The target is rat beta-microseminoprotein: MKARLGSLLVLATLVTASNAACSIQRLKRLPNEKSDECTDVDGGKHVLNTYWQKNCEWCFCEKTAITCCTKTLIPVSYDKKRCQRQFHSENCTYSVVERTNPGKTCPVNGWTI

The starting binder is a nanobody, numbered sequentially along its chain: QVQLQESGGGLVQPGGSLRLSCAASGLTFVFNTMSWYRQAPGKERELVATTDATGTSTQYADSVKGRFTISRDNAKNTVSLQMNSLKPEDTAVYYCNLYFTFVRERENYWGQGTQVTVSS

In silico complex, binder last:
């Protein structure tokens, strides 16, 4: 189920959806605002079709929206019984390690955002 | 519809190098993961390397780490795999993959593959 304006108030189960890694800010352009720029919620100006970094996210300016997605690659294909993913906030990365021996890495066959 | 076309495969001696390229055409969502997979005869397809839309977050299979480099040129909508110090066990068909999740949709696109043969 896709998120809409005010959807932060929607049920907690929707927060766990596979598309929770991205958010969309729909743009309502001011009369004097250039059509080739985005203004984010903090007042920052960004050129159309460019990326910028914000915490562990990359954001992108389109004509109708700013889309921000995690820059963190998420491991999605690995042995979930023997292995677990660990998030490392210092560099915005996941590692996948054995549950009983976290010093040992596990193979990962697929990553996504 | 997104289409992926690989190129750059061929025959190379052990220790040699090849550079694979994958061109994406069609409309693509700007937040995606591009990857290289490979499949040797009689084996399952395996992940080789993956990168995010900006090219700054990368992951590699242990067997290729330090020898292969994935890179991405968004102005040309291409992803490349520089393969150095090639070994006979790198012989496989190499596939380009584009994958993303957005809102409620999952999109997964594959190229046709390009053969890499490492043989003395």
């Amino acid at each position: 189920m896709k998120a809409r304006l005010g959807s932060l108030l929607v049920l907690a189960t929707l927060v766990t959806a596979s598309n929770a890694a991205c958010s969309i800010q729909r743009l309502k352009r001011l009369p004097n605002e250039k059509s080739d720029e985005c203004t984010d919620v903090d007042g920052g100006k960004h050129v159309l079709n460019t990326y910028w970094q914000k915490n562990c996210e990359w954001c992108f300016c389109e004509k109708t929206a700013i889309t921000c997605c995690t820059k963190t690659l998420i491991p999605v294909s690995y042995d979930k019984k023997r292995c677990q993913r660990q998030f490392h906030s210092e560099n915005c990365t996941y590692s996948v390690v054995e549950r009983t021996n976290p010093g040992k890495t596990c193979p990962v066959n697929g990553w996504t955002i | 519809q997104v289409q992926l076309q690989e190129s750059g495969g061929g025959l190379v001696q052990p220790g040699g190098s090849l550079r694979l390229s994958c061109a994406a055409s069609g409309l693509t969502f700007v937040f995606n993961t591009m990857s290289w997979y490979r499949q040797a005869p009689g084996k399952e397809r395996e992940l080789v390397a993956t990168t995010d839309a900006t090219g700054t977050s990368t992951q590699y299979a242990d067997s290729v780490k330090g020898r292969f480099t994935i890179s991405r040129d968004n102005a040309k909508n291409t992803v490349s795999l520089q393969m150095n110090s090639l070994k006979p066990e790198d012989t496989a068909v190499y596939y380009c993959n584009l994958y993303f999740t957005f809102v409620r949709e999952r999109e997964n696109y594959w190229g046709q593959g390009t053969q890499v043969t490492v043989s003395s």

Every structure here is computed, and every effect on binding is a call made from the modelled interface rather than a measurement.

Our first template, the best design so far, is the starting binder. Take T33→N + S57→G + Y99→F. T33 in CDR1 and Y99 in CDR3 rest on target T112, while S57 in CDR2 hydrogen-bonds to the target's K71 backbone and touches its L73. True or false: this mutant no longer binds as well as the template.

Prediction: True, it binds less well, with no reliable pose. Glycine removes the side chain at 57 and phenylalanine the hydroxyl at 99, but no single swap can be blamed.

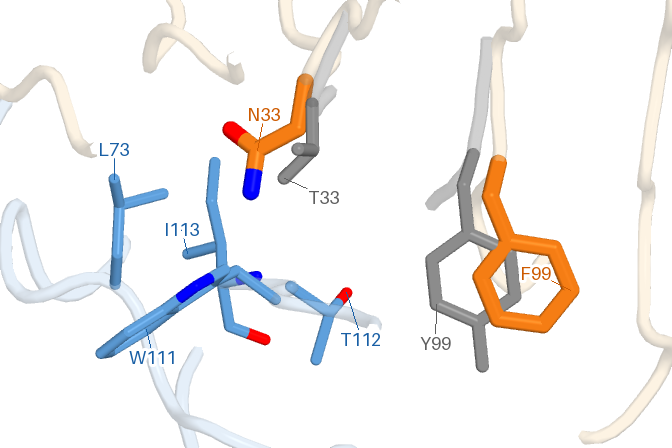
T33→N and Y99→F overlaid on the template's pose, with old side chains gray, new ones orange and target L73, W111, T112 and I113 blue. Only one of the repeated predictions is pictured each time, with dashes for its possible hydrogen bonds; the text counts only contacts that most of the models share.

Consider F29→R + T33→S + T54→V. In CDR1, F29 grazes target T67 and T33 meets target T112; in CDR2, T54 lies against target Y51 and W58. Does binding survive intact?

Prediction: Yes, and it improves, so this becomes the template. The pose shifts, S33 keeps T112 and hydrogen-bonds to the target's W111 backbone, and binder D52 gains a hydrogen bond to target W58. R29 finds no lasting partner. V54 keeps both aromatic neighbours, which plausibly prefer its methyl to a hydroxyl, though the three swaps share the credit.

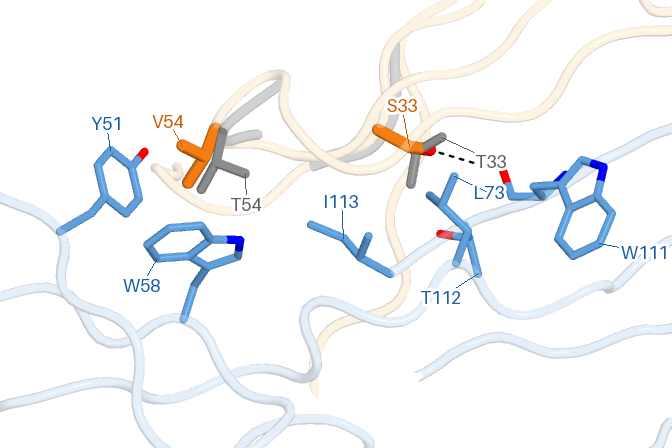
T33→S and T54→V with target Y51, W58, W111 and T112.

Now N32→T + S33→Y + T50→S. N32 in CDR1 brushes target I113, S33 holds target W111 and T112, and T50 in CDR2 packs against target L73 and W111. Claim: mutant and template bind about equally. True or false?

Prediction: False; the mutant binds worse. Y33 reaches the target's T70 backbone and I113 instead, S50 only skims L73, and T32 has no steady contact. The pose moves, forming new contacts but breaking binder S57's bond to target K71. The bulky tyrosine may be forcing that move.

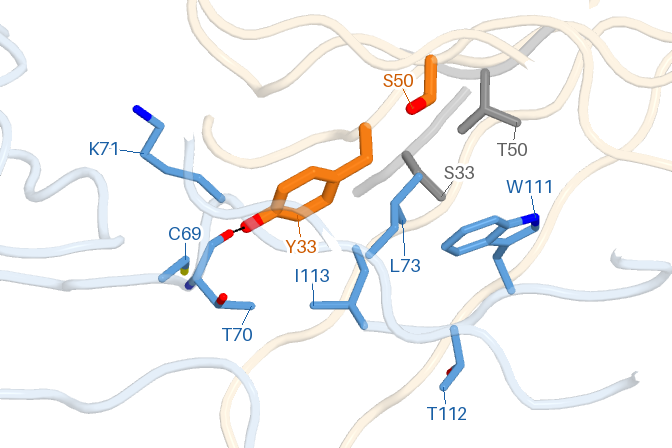
S33→Y and T50→S with target T70, L73, W111 and I113.

T51 in CDR2 hardly reaches target L73. True or false: with T51→W, the binder no longer binds as well as the template.

Prediction: True, it binds far less well, and no dependable pose emerges. So faint a contact cannot explain this; perhaps the large ring disturbs the shape of CDR2.

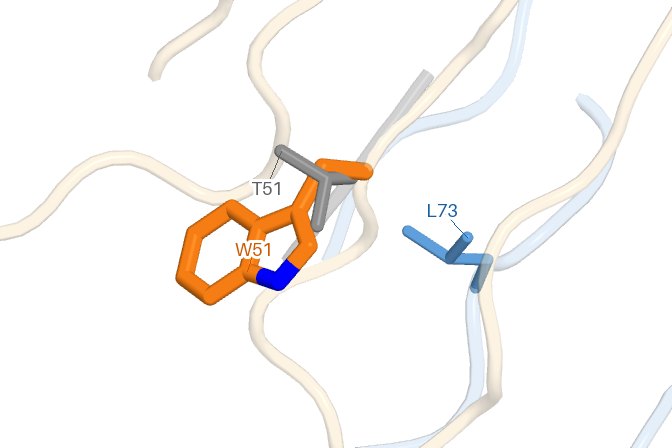
T51→W overlaid on the template's pose, beside target L73.

T51→N puts a small polar residue at that same spot near target L73. Does binding survive intact?

Prediction: No, it weakens sharply, again without a settled pose. Bulk alone is therefore an unlikely explanation, and threonine's particular shape and hydroxyl may support the loop.

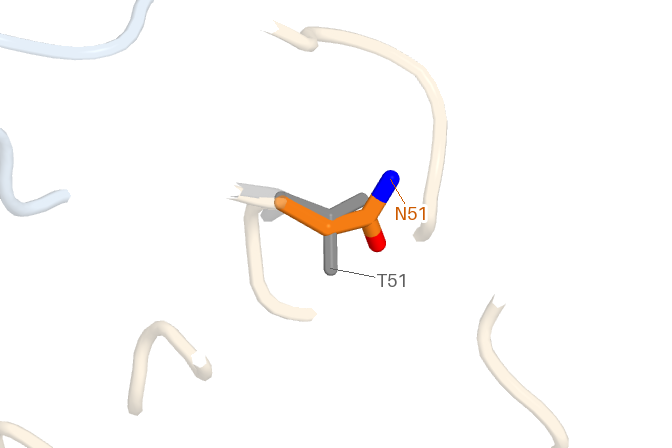
T51→N overlaid on the template's pose, with no target residue near enough to draw.

Take F31→I + T51→V + T56→D. F31 in CDR1 nestles among target Y51, W58, C59, F60, T67, C69 and I113. In CDR2, T51 skims target L73 and T56 leans on target W58. Claim: mutant and template bind about equally. True or false?

Prediction: False; the mutant binds much worse and has no trustworthy pose. Isoleucine probably cannot fill the aromatic ring's place, but the change at sensitive position 51 or the charge beside W58 could also be responsible.

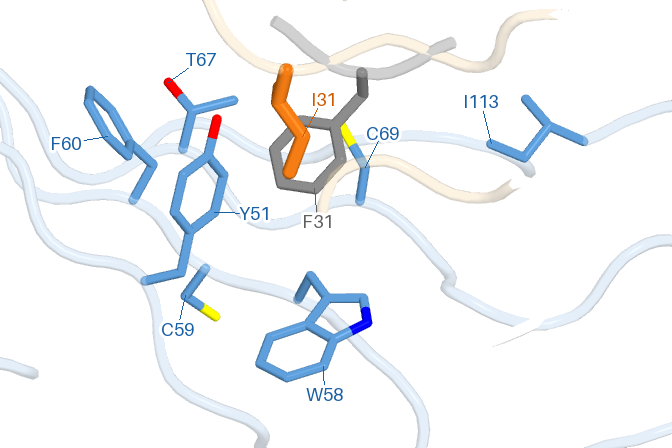
F31→I with target Y51, W58, C59, F60, T67, C69 and I113.

Try T50→S alone, where the threonine touches target L73 and W111. True or false: the binder no longer binds as well as the template.

Prediction: True, it binds less well. S50 keeps W111 but loses L73, suggesting that threonine's methyl is useful between these hydrophobic side chains.

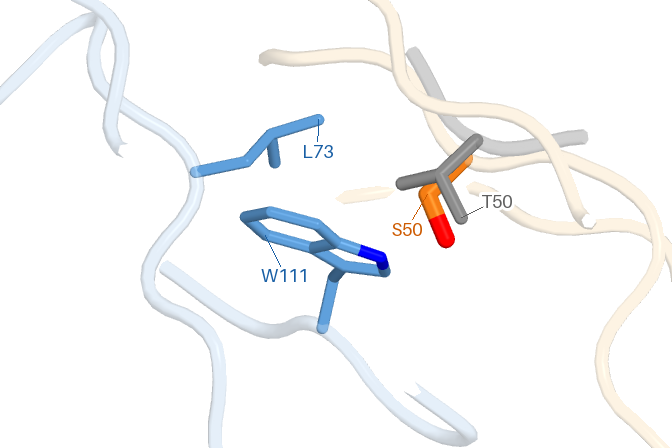
T50→S with target L73 and W111.

T50→A replaces the same threonine, against target L73 and W111, with alanine. Does binding survive intact?

Prediction: Yes, about intact, and the template stays. A50 also keeps only W111, so losing L73 cannot by itself explain serine's result. More likely this spot favors nonpolar surface, which alanine and threonine offer better than serine.

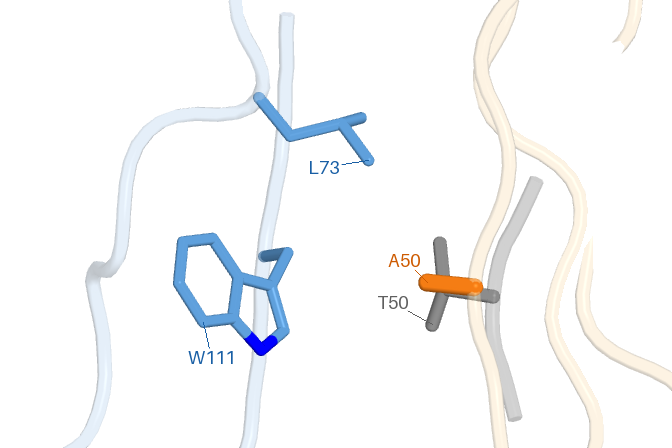
T50→A with target L73 and W111.

Consider N32→G + T56→L + F100→Y. N32 grazes target I113, T56 rests on target W58, and F100 in CDR3 brushes target T112. Claim: mutant and template bind about equally. True or false?

Prediction: False; the mutant binds far worse, with no clear placement. Glycine might loosen CDR1, or leucine crowd W58, but these effects cannot be separated.

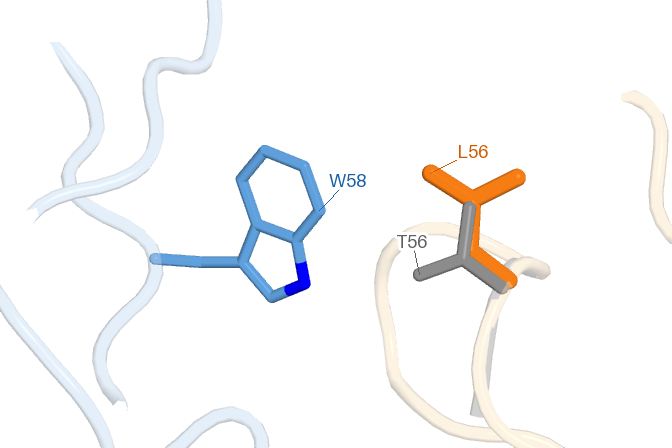
T56→L overlaid on the template's pose, beside target W58.

A53 in CDR2 lies just within reach of target Y51 and I113. True or false: with A53→S, the binder no longer binds as well as the template.

Prediction: False; it binds better now, and becomes the template. S53 packs against Y51. No new hydrogen bond appears, so the gain may come from a snugger fit beside the ring.

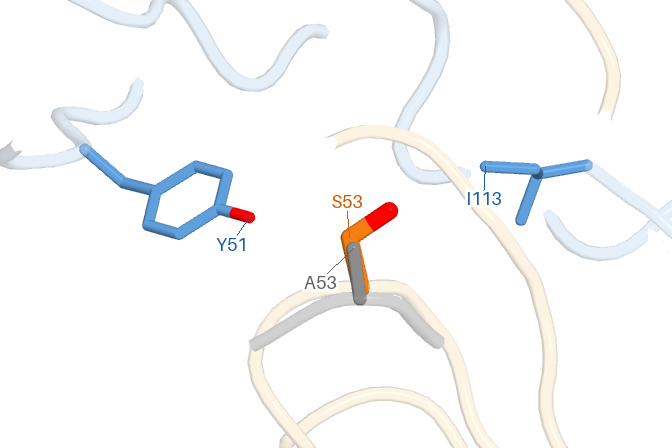
A53→S with target Y51 and I113.

D52 in CDR2 hydrogen-bonds to target W58. Does binding survive D52→E intact?

Prediction: No, it weakens greatly, and the pose becomes uncertain. The charge is unchanged, so glutamate's extra carbon probably carries the carboxylate past the position that bond needs.

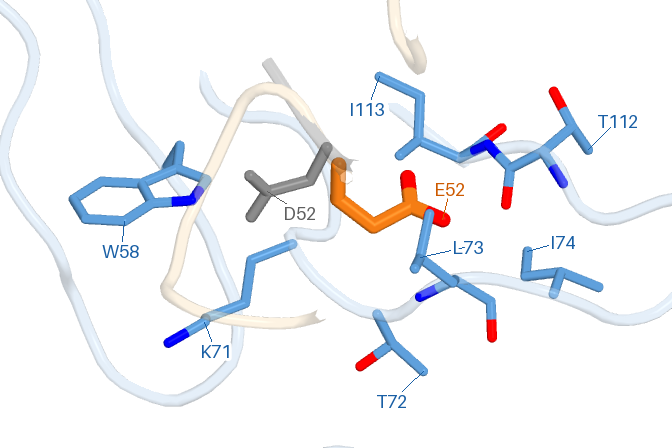
D52→E overlaid on the template's pose, with target W58, K71, L73 and I113.

Now V54→T + Y99→K + T101→S. V54 sits against target Y51 and W58; in CDR3, Y99 covers target T112 and T101 skims target C22 and I113. Claim: mutant and template bind about equally. True or false?

Prediction: False; the mutant binds much worse, without a reliable pose. All three swaps give up hydrophobic or aromatic surface, a plausible shared cause.

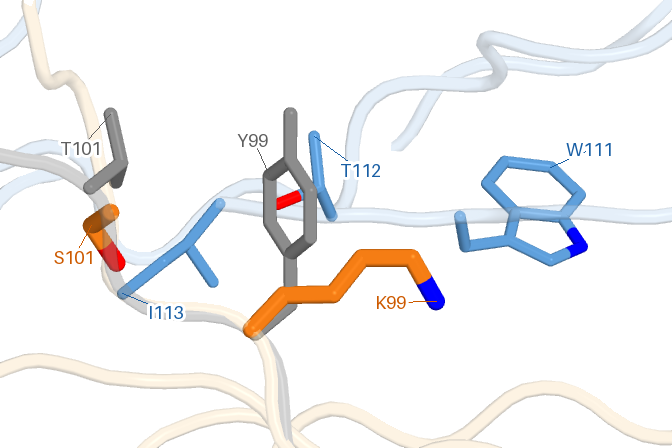
Y99→K and T101→S overlaid on the template's pose, with target W111, T112 and I113.

Take N32→D + S57→D + Y99→K. N32 is at the edge of target I113, S57 engages target K71 and L73, and Y99 lies on target T112. True or false: this mutant no longer binds as well as the template.

Prediction: True, it binds far less well, and no convincing complex forms. Any of three new charges could be costly. Aspartate might look suited to K71, but serine's partner is the backbone, whose carbonyl a carboxylate cannot donate a hydrogen bond to.

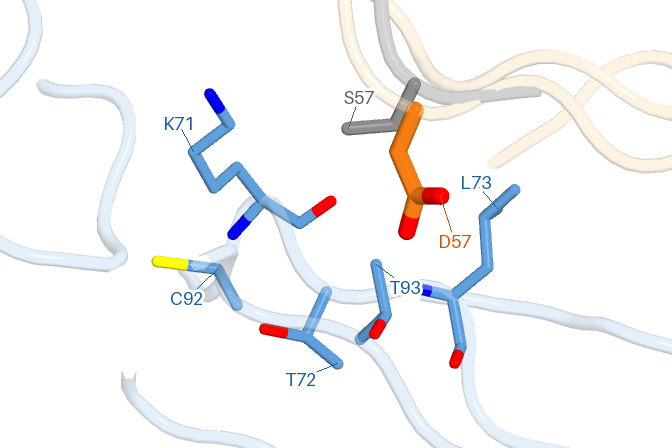
S57→D overlaid on the template's pose, with target K71, T72 and L73.

Consider S57→W alone, where the serine bonds to the target's K71 backbone and touches its L73. Does binding survive intact?

Prediction: No, it weakens severely. W57 packs against L73 and W111, but the K71 bond is gone. Other contacts appear, while binder L47, T50 and T56 lose their hold on target W111, L73 and W58 respectively. Added bulk apparently cannot repay the lost bond and displaced packing.

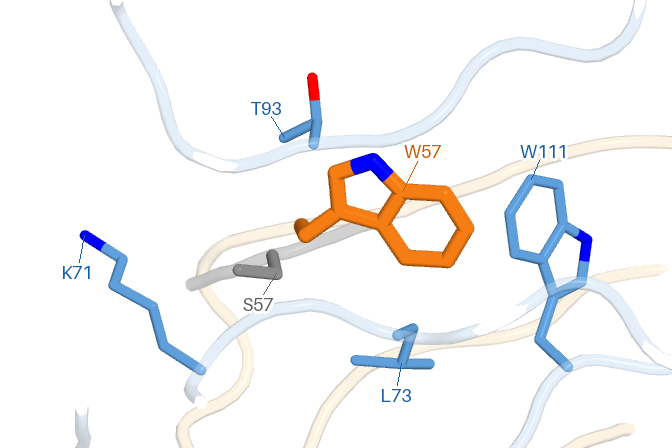
S57→W with target K71, L73, T93 and W111.

Y99→D replaces the ring lying on target T112. Claim: mutant and template bind about equally. True or false?

Prediction: False; the mutant binds far worse and finds no stable placement. A short, charged side chain probably cannot cover T112 as tyrosine does. This fits both mutants carrying lysine here, although neither isolates that swap.

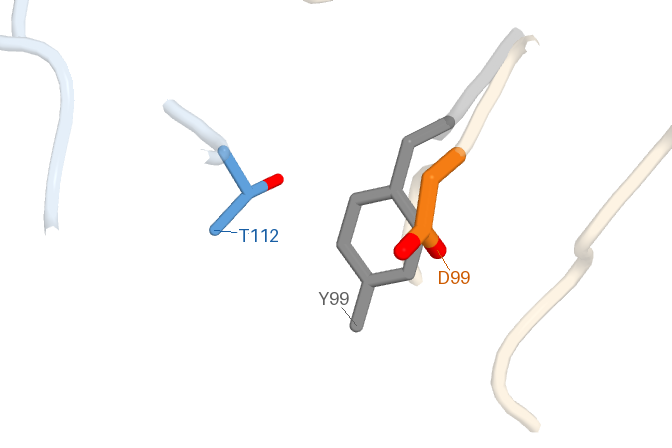
Y99→D overlaid on the template's pose, beside target T112.

T101 makes only glancing contact with target C22 and I113. True or false: with T101→V, the binder no longer binds as well as the template.

Prediction: False; it binds better now, and the swap is kept. V101 packs against I113, although binder L47 loses target W111. Trading a hydroxyl for a methyl at nearly the same size likely suits the isoleucine.

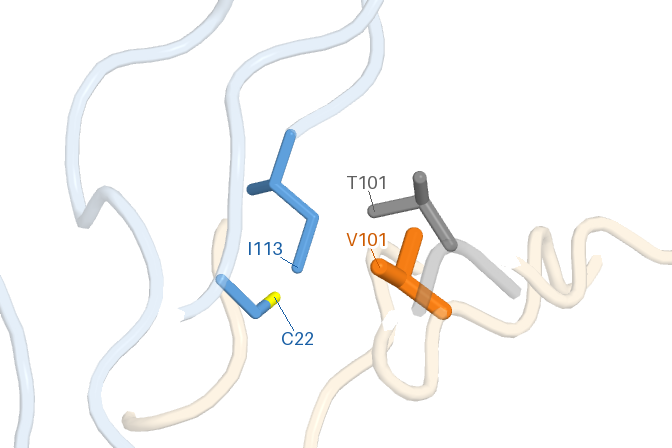
T101→V with target C22 and I113.

With V101 in the template, return to D52→E, where the aspartate still hydrogen-bonds to target W58. Does binding survive intact?

Prediction: No, it again weakens greatly, with no dependable pose. The same result on two templates suggests that side-chain length matters here.

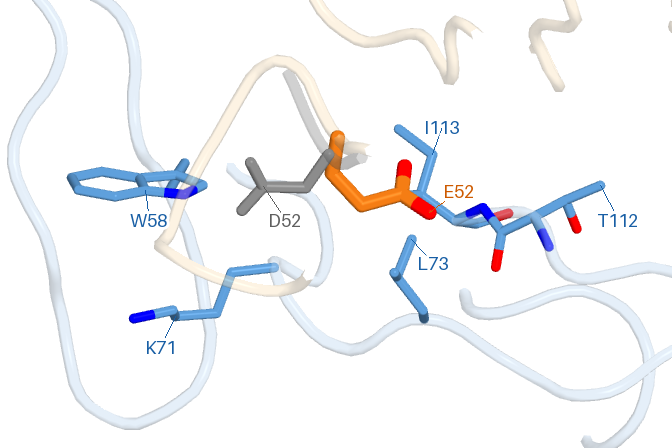
D52→E overlaid on the new template's pose, with target W58, K71, L73 and I113.

The best design carries F29→R + T33→S + A53→S + T54→V + T101→V. It has a confidently modelled interface and is predicted to bind far better than the start: QVQLQESGGGLVQPGGSLRLSCAASGLTRVFNSMSWYRQAPGKERELVATTDSVGTSTQYADSVKGRFTISRDNAKNTVSLQMNSLKPEDTAVYYCNLYFVFVRERENYWGQGTQVTVSS

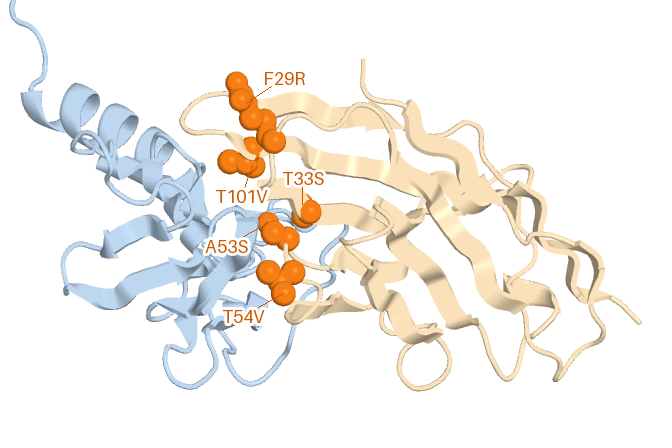
The final complex, with the target pale blue, the binder pale orange and side chains that differ from the start as orange spheres.

What does this target want? Against its strand residues Y51, W58 and F60, the predictions favor keeping the binder's aromatic F31 and the backbone hydrogen bond from V30 to target Y51. Beside them, they favor a short carboxylate at 52 to bond with target W58, serine at 53 and compact valine at 54. Along the target's K71 and L73, they favor serine at 57 for the backbone bond, and threonine or alanine at 50 facing target W111. At the target's tail, T112 and I113, they favor a small residue at 33, tyrosine at 99 and hydrophobic valine at 101.

The predictions argue against lengthening binder D52, putting tryptophan at 57, charging position 99, using serine at 50, or replacing T51, which seems to matter despite scarcely meeting the target.